Minibinder designs against PhnH

The target is the phosphonate C-P lyase system protein PhnH from Acetobacteraceae.

Target sequence: MTLDKPGFTDPVTEAQACFRSVLSAMSRPGRIVAMSHSIAAPPLDPATASVLLTLVDADVTLWLDEALSPSWDWLAFHAGVVRAPSLGEAAFVCVTTLPPLADVFAGTDAAPENAATVIVQVPALVDGPRLTLYGPGLEAPAVIAPQGLPADFVTQWEGNHRLFPRGVDLLLCAGGAFLALPRSVRIGEG

Starting binder: DDKKEYLKFFREMLKELRKIWTNPDEDFVEELLAELRKQPKKSDNPSLREVVEIFKEVIEEILKYR

This is the structural model for those sequences.
């Protein structure tokens, strides 16, 4: 990772556009939202980098898995990120392989909104195993087919959903696009 | 600075959205939307006003299909 890879060119405008995309994705779970601008900071995909620069700074903690750990210096320079002491203490989790969701902070009964946001960089948002989404923000059940989720993802997500109103929310990022899986949705195979 | 203020605002807006999902009390949501409609549009930073308008649209969309 090199520090000379630029972040946002116009940080205010681009972060706002990215946040608008995050809100749009959360309002319509499973809808793929494409970014209008690109950040070239491997190993981060452009959408992953954009989301991190939009939501993470020195006031919150971040956990990266080993595959994304080369990004620490770039993120420190461009976002001032603070490393979480452990996975379970992170406000933001950014990974290429989903950890057991039970190990991620799911909020408290008094403040379920403080649960972690999990950003998963996957190989692709299409052409994987089919998943069907049910719940708020969906006029009819939605179908997604992301690649790279663990084989037991639906079982793990069922456990996350049983915590409701606690639970974690996911953003799945690939290339310049992402989709959201908020805690409020139910997910089935097929 | 301005960037840090925006990111904090974005994170707080996400938390408010999560509160709606976790407790969709219609009286609470109506009060929140009413408060957002009162925000001055001409005296504030234009980028923040645009984010507030988008947030209102997102809340209304979620309530439509809850």
């Amino acid at each position: 990772m090199t520090l000379d890879k630029p972040g946002f060119t116009d940080p205010v405008t681009e972060a706002q556009a990215c946040f608008r995309s995050v809100l749009s994705a959360m309002s319509r779970p499973g809808r793929i939202v494409a970014m209008s601008h690109s950040i070239a900071a491997p190993p981060l995909d452009p959408a992953t980098a954009s989301v991190l620069l939009t939501l993470v700074d020195a006031d919150v903690t971040l956990w990266l898995d080993e595959a994304l750990s080369p990004s620490w210096d770039w993120l420190a320079f461009h976002a001032g990120v603070v490393r979480a002491p452990s996975l379970g203490e992170a406000a933001f989790v950014c990974v290429t392989t989903l950890p057991p969701l039970a190990d991620v902070f799911a909020g408290t009964d008094a403040a379920p909104e403080n649960a972690a946001t999990v950003i998963v960089q996957v190989p692709a948002l299409v052409d994987g195993p089919r998943l069907t989404l049910y719940g708020p923000g969906l006029e009819a059940p939605a179908v997604i087919a992301p690649q790279g989720l663990p084989a037991d993802f639906v079982t793990q997500w069922e456990g996350n959903h049983r915590l409701f109103p606690r639970g974690v929310d996911l953003l799945l990022c690939a290339g310049g696009a992402f989709l959201a899986l908020p805690r409020s949705v139910r997910i089935g195979e097929g | 600075d301005d960037k840090k203020e925006y990111l904090k605002f974005f994170r707080e807006m996400l938390k408010e959205l999560r509160k709606i999902w976790t407790n969709p009390d219609e009286d609470f949501v109506e009060e929140l939307l009413a408060e957002l409609r009162k925000q001055p549009k001409k005296s504030d930073n234009p980028s923040l006003r645009e984010v507030v308008e988008i947030f209102k649209e997102v809340i209304e969309e979620i309530l439509k299909y809850r």

All structures and binding outcomes here are in silico predictions, not measurements.

The predicted outcome of R11->E + R18->Y + S47->D is a much less stable complex than the starting design forms. In binder helix 1, R11 forms a salt bridge with target D57 and R18 with target D169, while S47 in helix 3 hydrogen bonds to target Q16. The edited binder cannot be placed reliably, so its contacts are unknown. Removing both positive charges from these acidic sites is a plausible cause. The start remains the working design.

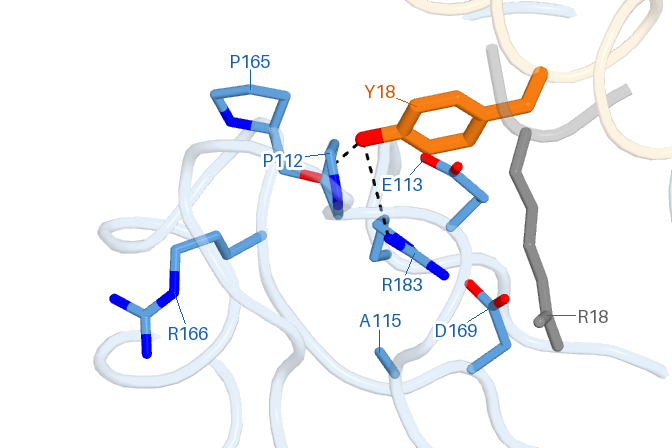
R18->Y near target E113, A115, D169 and R183, with the old side chain gray, the new one orange and target residues blue. Each close-up shows one of several predicted models, with close polar atoms joined by dashes; the text counts only contacts that most of the models share.

Carrying L14->M + F55->Y, the binder is expected to bind far less readily. Its L14 lies against target F19 and L55, and its F55 against target L23, all hydrophobic contacts. The model finds no trustworthy arrangement for the new pair. A tyrosine hydroxyl may be costly in such nonpolar surroundings, but the effects of the edits cannot be separated, and both are dropped.

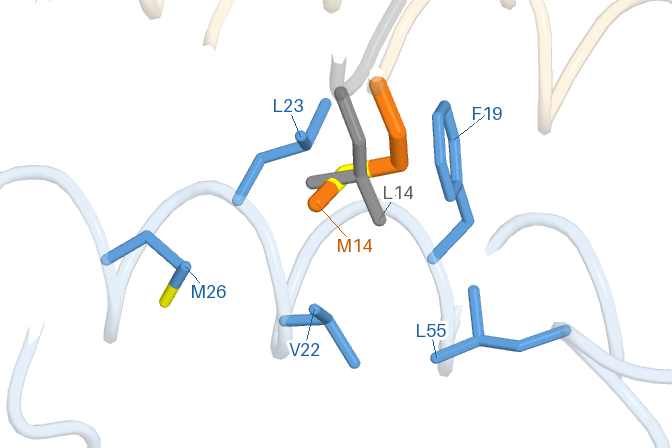
L14->M among target F19, V22, L23, M26 and L55.

The modeled complex suggests that L7->V + R11->E + E61->W greatly loosens binding. In the working design, L7 rests on target T54 and D57, R11 pairs with that same D57, and E61 in helix 3 pairs with target R28. The new design's position on the target is uncertain. Neither salt bridge can survive these edits, and glutamate at 11 would probably be repelled by the aspartate. None is kept.

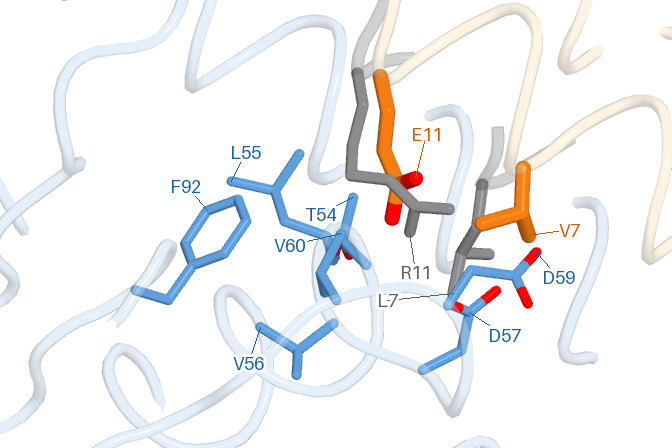
R11->E + L7->V near target T54, D57, D59 and V60, with the variant laid onto the earlier design's pose.

With L7->K + R18->K + S47->A introduced, predicted affinity holds about steady. K7 keeps the leucine's contacts with target T54 and D57 and adds hydrogen bonds to the backbone of target L53 and V56. K18 retains the salt bridge to target D169 and the hydrogen bonds to target A115 and T117, so lysine seems an adequate substitute for arginine. A47 touches target Q16 without the serine's hydrogen bond. The working design is unchanged.

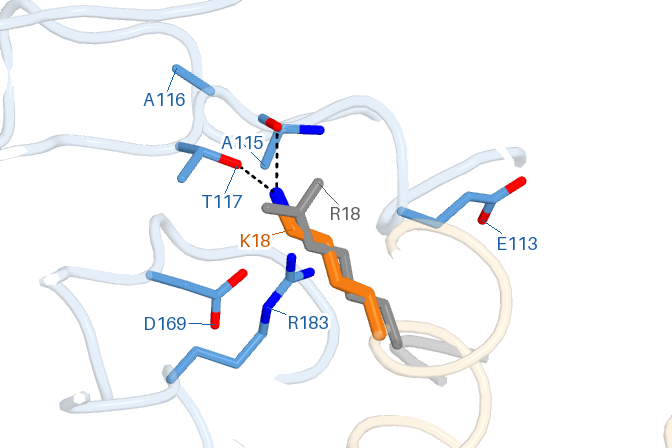
R18->K beside target E113, A115, T117 and D169.

For R11->L + L14->F, computed binding suffers badly. Leucine can supply neither R11's salt bridge to target D57 nor its hydrogen bond to the backbone of target L55. Phenylalanine adds bulk where L14 meets target F19 and L55. With no dependable model of this complex, either edit could be responsible, and both are discarded.

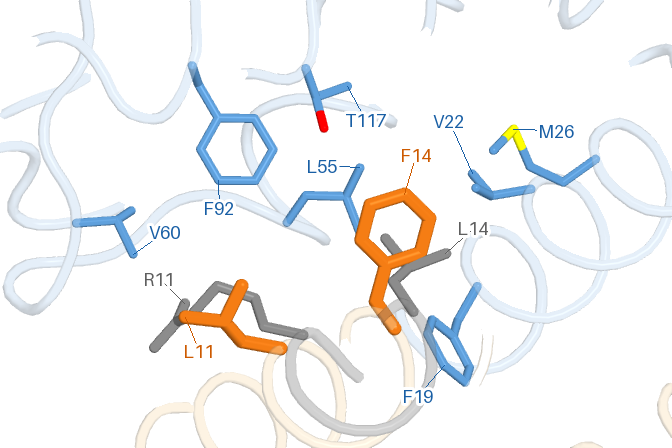
R11->L + L14->F near target F19, L55, V60 and F92.

The predicted outcome of Y6->L + F10->M + T22->A, all in helix 1, is a more stable complex. L6 keeps the contact with target V12 and also reaches target Q16. M10 gives up Q16 but stays against target A15, F19 and T54, while A22 meets target P112 and P165 as threonine did. Elsewhere, binder W21 gains contact with target P136. Less bulky side chains may let the helix settle more comfortably, though no edit can be credited individually. This becomes the working design.

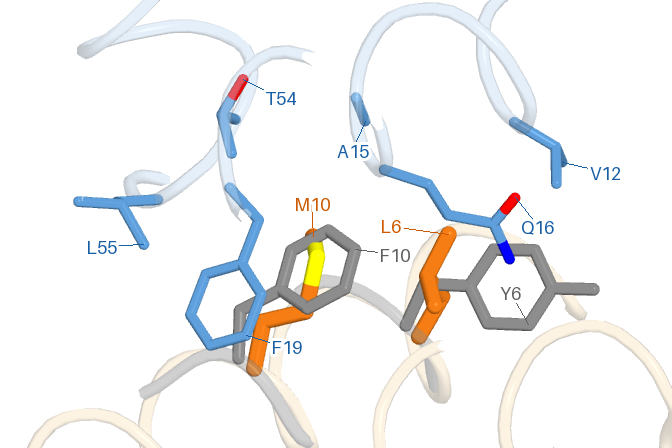
F10->M + Y6->L against target V12, A15, Q16, F19 and T54.

Given K4->Y + K15->H, the binder is expected to bind much less readily. Binder K4 loses its salt bridge to target D59, and the tyrosine only grazes target D57. H15 stays against target E113 but lacks the lysine's hydrogen bond to target N114. Binder K8 picks up D59, yet L7, M10 and R11 each lose contacts. Removing positive charge beside these acidic patches probably hurts, and the edits are left behind.

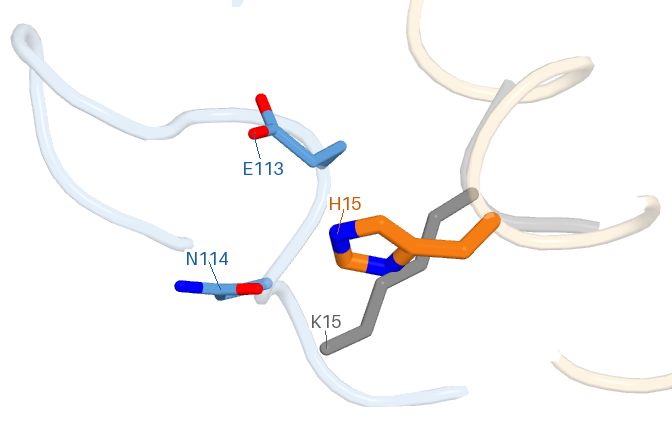
K15->H next to target E113 and N114.

The model suggests that R18->M + W21->L + V51->Y loosens binding sharply relative to the working design. M18 touches target M26 and D169 but cannot reproduce the arginine's salt bridge and hydrogen bonds. W21 spreads across target M26, S27, P136, P182 and S184, whereas L21 reaches only P182. In helix 3, Y51 keeps contact with target F19 and adds a hydrogen bond to the backbone of target Q16. That apparently falls well short of the losses in helix 1, and the design is set aside.

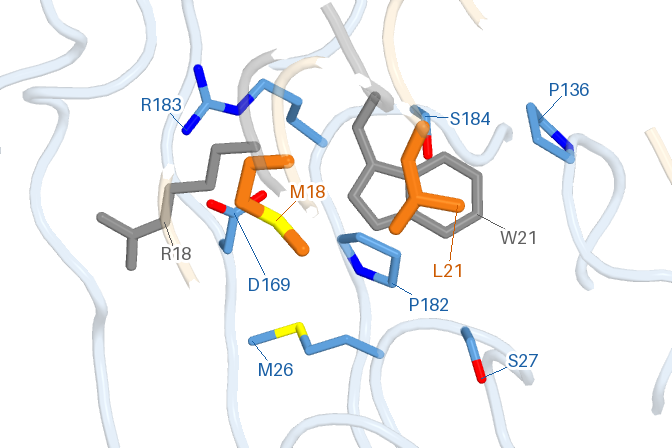
R18->M + W21->L near target M26, S27, D169, P182 and S184.

With R11->L + Y65->Q introduced, predicted affinity falls steeply. L11 still touches target L55 and F92, but the salt bridge to target D57 and the backbone hydrogen bond disappear. At the end of helix 3, Y65 lies against and hydrogen bonds to target R28 and E139, which Q65 merely brushes. Widely separated parts of the interface thus thin out together, which may explain the size of the drop. Neither edit is retained.

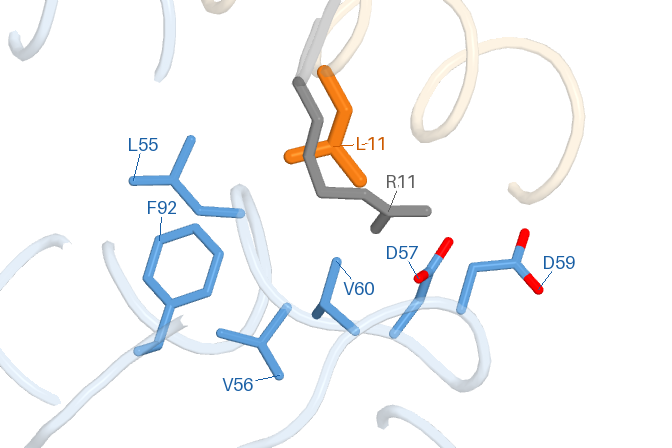
R11->L near target L55, D57, D59, V60 and F92.

For R18->K + E61->H, computed binding improves. K18 again preserves the links to target A115, T117 and D169. H61 trades the glutamate's salt bridge with target R28 for close contact with target S27 and R28 and hydrogen bonds to the backbone of target S27 and G137. Binder R11 also takes over target D59 from K4. Since R18->K appeared earlier in a neutral combination, the histidine is the likelier source of the gain, though it is not tested alone. Both edits join the working design.

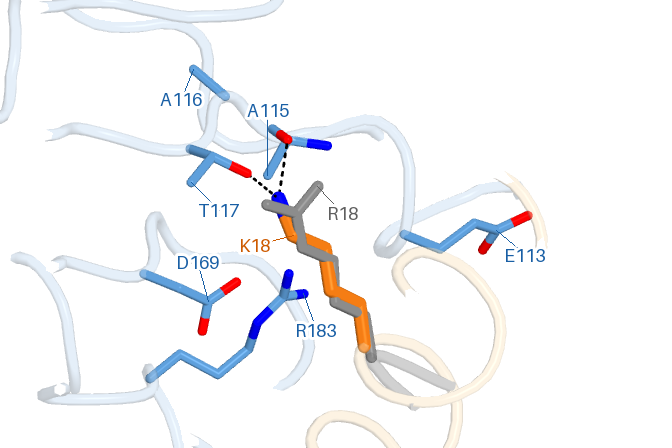
R18->K with target E113, A115, T117, D169 and R183.

The predicted outcome of L6->F + L17->Y + K19->R is a strongly destabilized complex. F6 adds target A15 to its contacts with V12 and Q16. Y17 extends from target M26 to L23 and hydrogen bonds to the backbone of target M26 and S27, while R19 touches target E113 as lysine did. These local gains do not explain the result. Binder L7 loses target D57 and R11 loses target L55, so the larger side chains may be displacing helix 1. The working design stands.

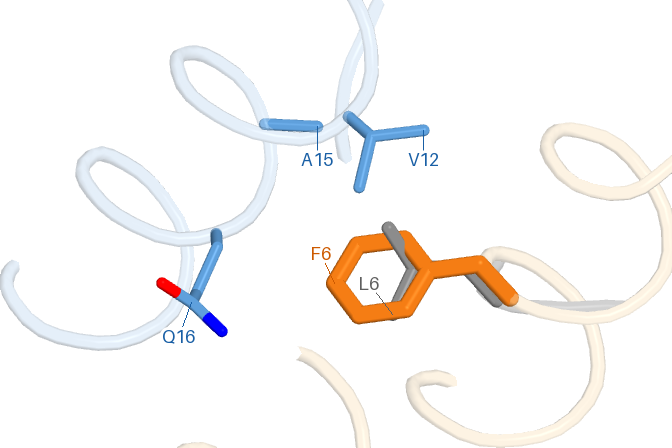
L6->F beside target V12, A15 and Q16.

Carrying M13->K + I54->D, the binder is expected to bind more readily. K13 lies against target F19 as methionine did, presumably through its hydrocarbon stem. In helix 3, D54 gives up the isoleucine's contact with target L23 but forms a salt bridge with target R20 and a hydrogen bond to target Q16, a natural match for those polar side chains. Binder E57 switches from target R20 to R28, and W21 gains a hydrogen bond to the backbone of target M26. The pair is carried forward, with the credit unresolved between them.

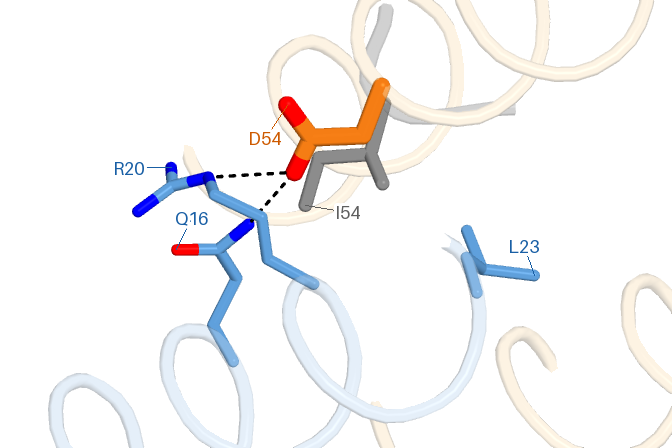
I54->D near target Q16, R20 and L23.

The modeled complex suggests that L14->Y + E50->M leaves binding about where it is. Y14 keeps target F19 and L55, reaches target V22 and F92, and hydrogen bonds to target T117. Binder K18, however, loses its bonds to target T117 and D169, and M50 gives up the glutamate's salt bridge with target R20. Gains and losses may cancel. Position 14 evidently has room for a ring, but the edits are not adopted.

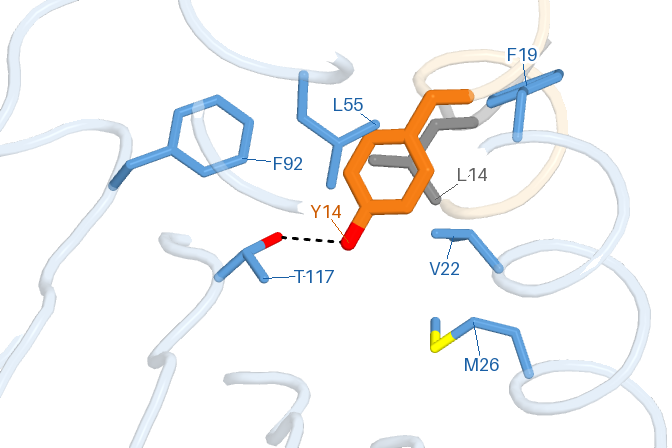
L14->Y among target F19, V22, L55, F92 and T117.

With D2->N introduced, predicted affinity stays essentially level. This residue at the start of helix 1 only skims target V12 in either form, so its charge seems to matter little. The working design keeps D2.

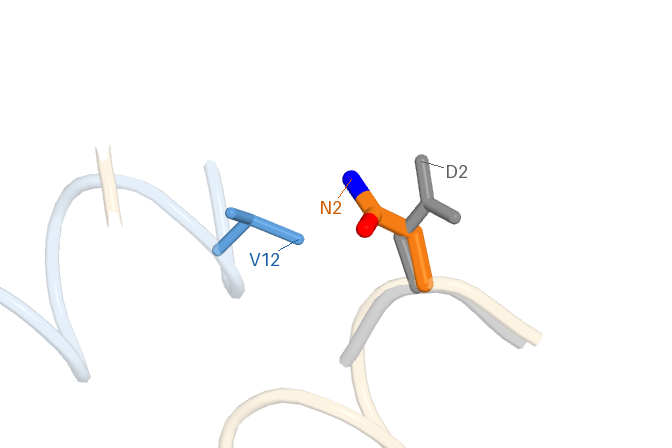
D2->N near target V12.

For K18->P + E57->F + I62->M, computed binding suffers severely. P18 touches only target R183, abandoning the bonds to target A115, T117 and D169, and proline is also liable to distort the helix. F57 loses the glutamate's salt bridge with target R28. M62 extends beyond target S27 to P136 and G137, apparently too little to compensate. All three edits are dropped.

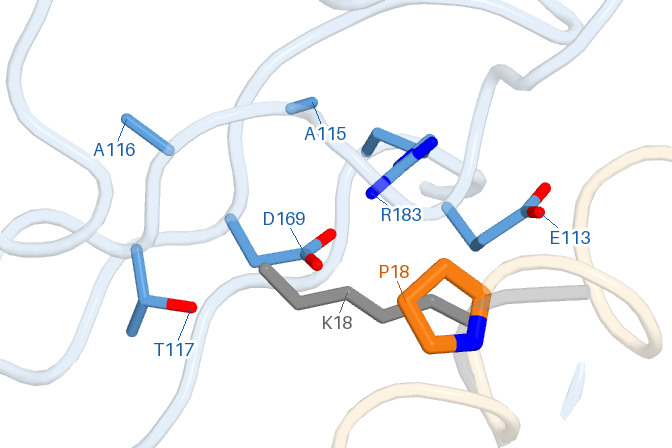
K18->P near target A115, T117, D169 and R183.

The predicted outcome of L7->W is a complex of roughly unchanged stability. Where leucine rests on target T54, tryptophan also covers target P11, A15 and D57 and hydrogen bonds to the backbone of target L53 and T54. Meanwhile, binder R11 loses its hydrogen bond to target L55 and its contact with target F92, and L14 loses L55 too. The ring seems to gain contacts at its neighbors' expense, and L7 stays.

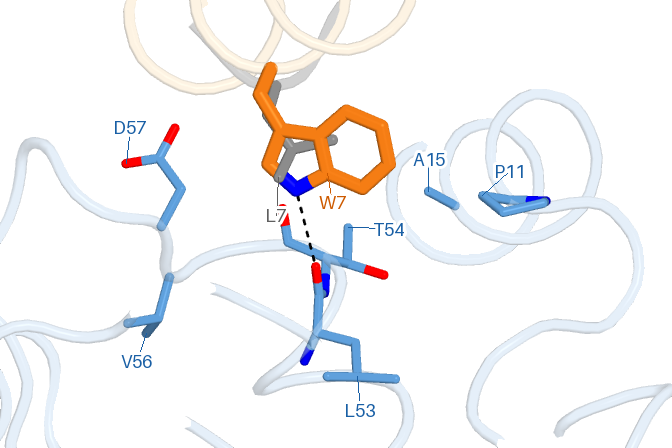
L7->W against target P11, A15, L53, T54 and D57.

Given R66->M, the binder is expected to bind more readily. The terminal arginine only grazes target P136, and methionine makes no lasting contact, so this residue's own contacts do not explain the gain. The effect may be indirect: binder K3 gains a hydrogen bond to the backbone of target H78, K18 sits closer against target D169, and P24 meets target P136. The edit enters the working design.

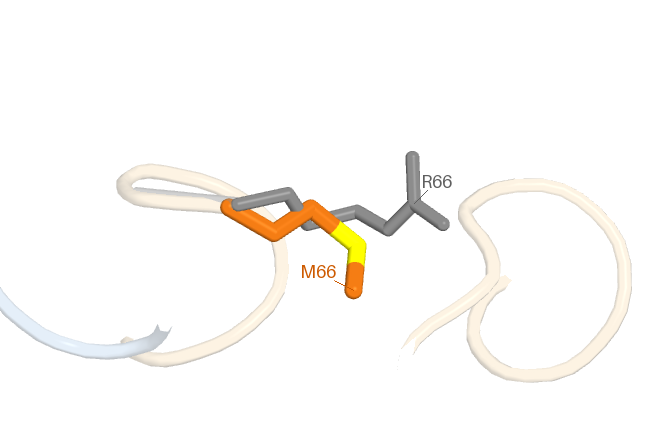
R66->M, with no target residue close enough to be drawn.

The model suggests that W21->I + Q39->E + V58->A makes no real difference to binding. I21 touches target P182 and R183, giving up the tryptophan's contacts with target M26 and S184. Loop residue 39 has no persistent target contact in either form, and A58 keeps target L23 but loses S27. The contacts do not show why these losses cost so little, but tryptophan appears dispensable at 21. The working design is unchanged.

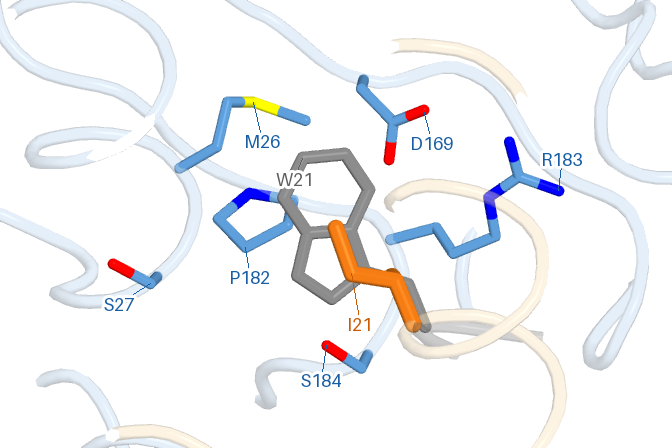
W21->I near target M26, P182, R183 and S184.

The best design overall carries Y6->L + F10->M + M13->K + R18->K + T22->A + I54->D + E61->H + R66->M. It is predicted to bind far better than the start, and its interface is modeled with confidence.

Final binder: DDKKELLKFMREKLKELKKIWANPDEDFVEELLAELRKQPKKSDNPSLREVVEDFKEVIEHILKYM

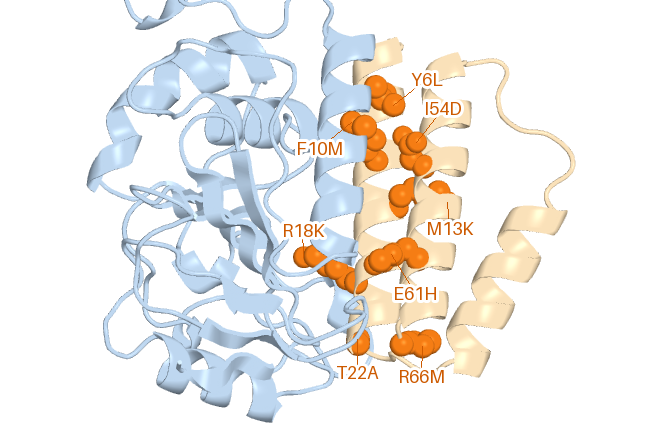
The whole final complex, with the target pale blue, the binder pale orange and side chains that differ from the start as orange spheres.

Against PhnH, the predictions favor a hydrophobic center with well-matched charges around it. Binder L6, M10, L14, L17, V51 and F55 cover target V12, A15, F19, L23, M26 and L55, and moderately sized nonpolar side chains serve well along helix 1. On that helix, the predictions favor arginine at 11, facing target D57 and D59, and lysine or arginine at 18, facing target D169, T117 and the A115 backbone. Every design that replaces either with an uncharged or acidic residue is predicted to bind far worse, although each includes other edits. K15, beside target E113 and N114, also looks worth keeping.

On helix 3, the favored design places acidic residues at 50, 54 and 57 opposite target R20 and R28, histidine at 61 by the backbone of target S27 and G137, and tyrosine at 65 along target G137 to E139. Positions 2, 7, 21 and 47 tolerate some variation, and methionine is preferred to arginine at 66 for unclear reasons. The predictions argue against stripping positive charge from 11 and 18, putting proline within helix 1, or adding bulk just to gain contacts, since larger rings on helix 1 repeatedly coincide with lost contacts nearby and no predicted gain in binding.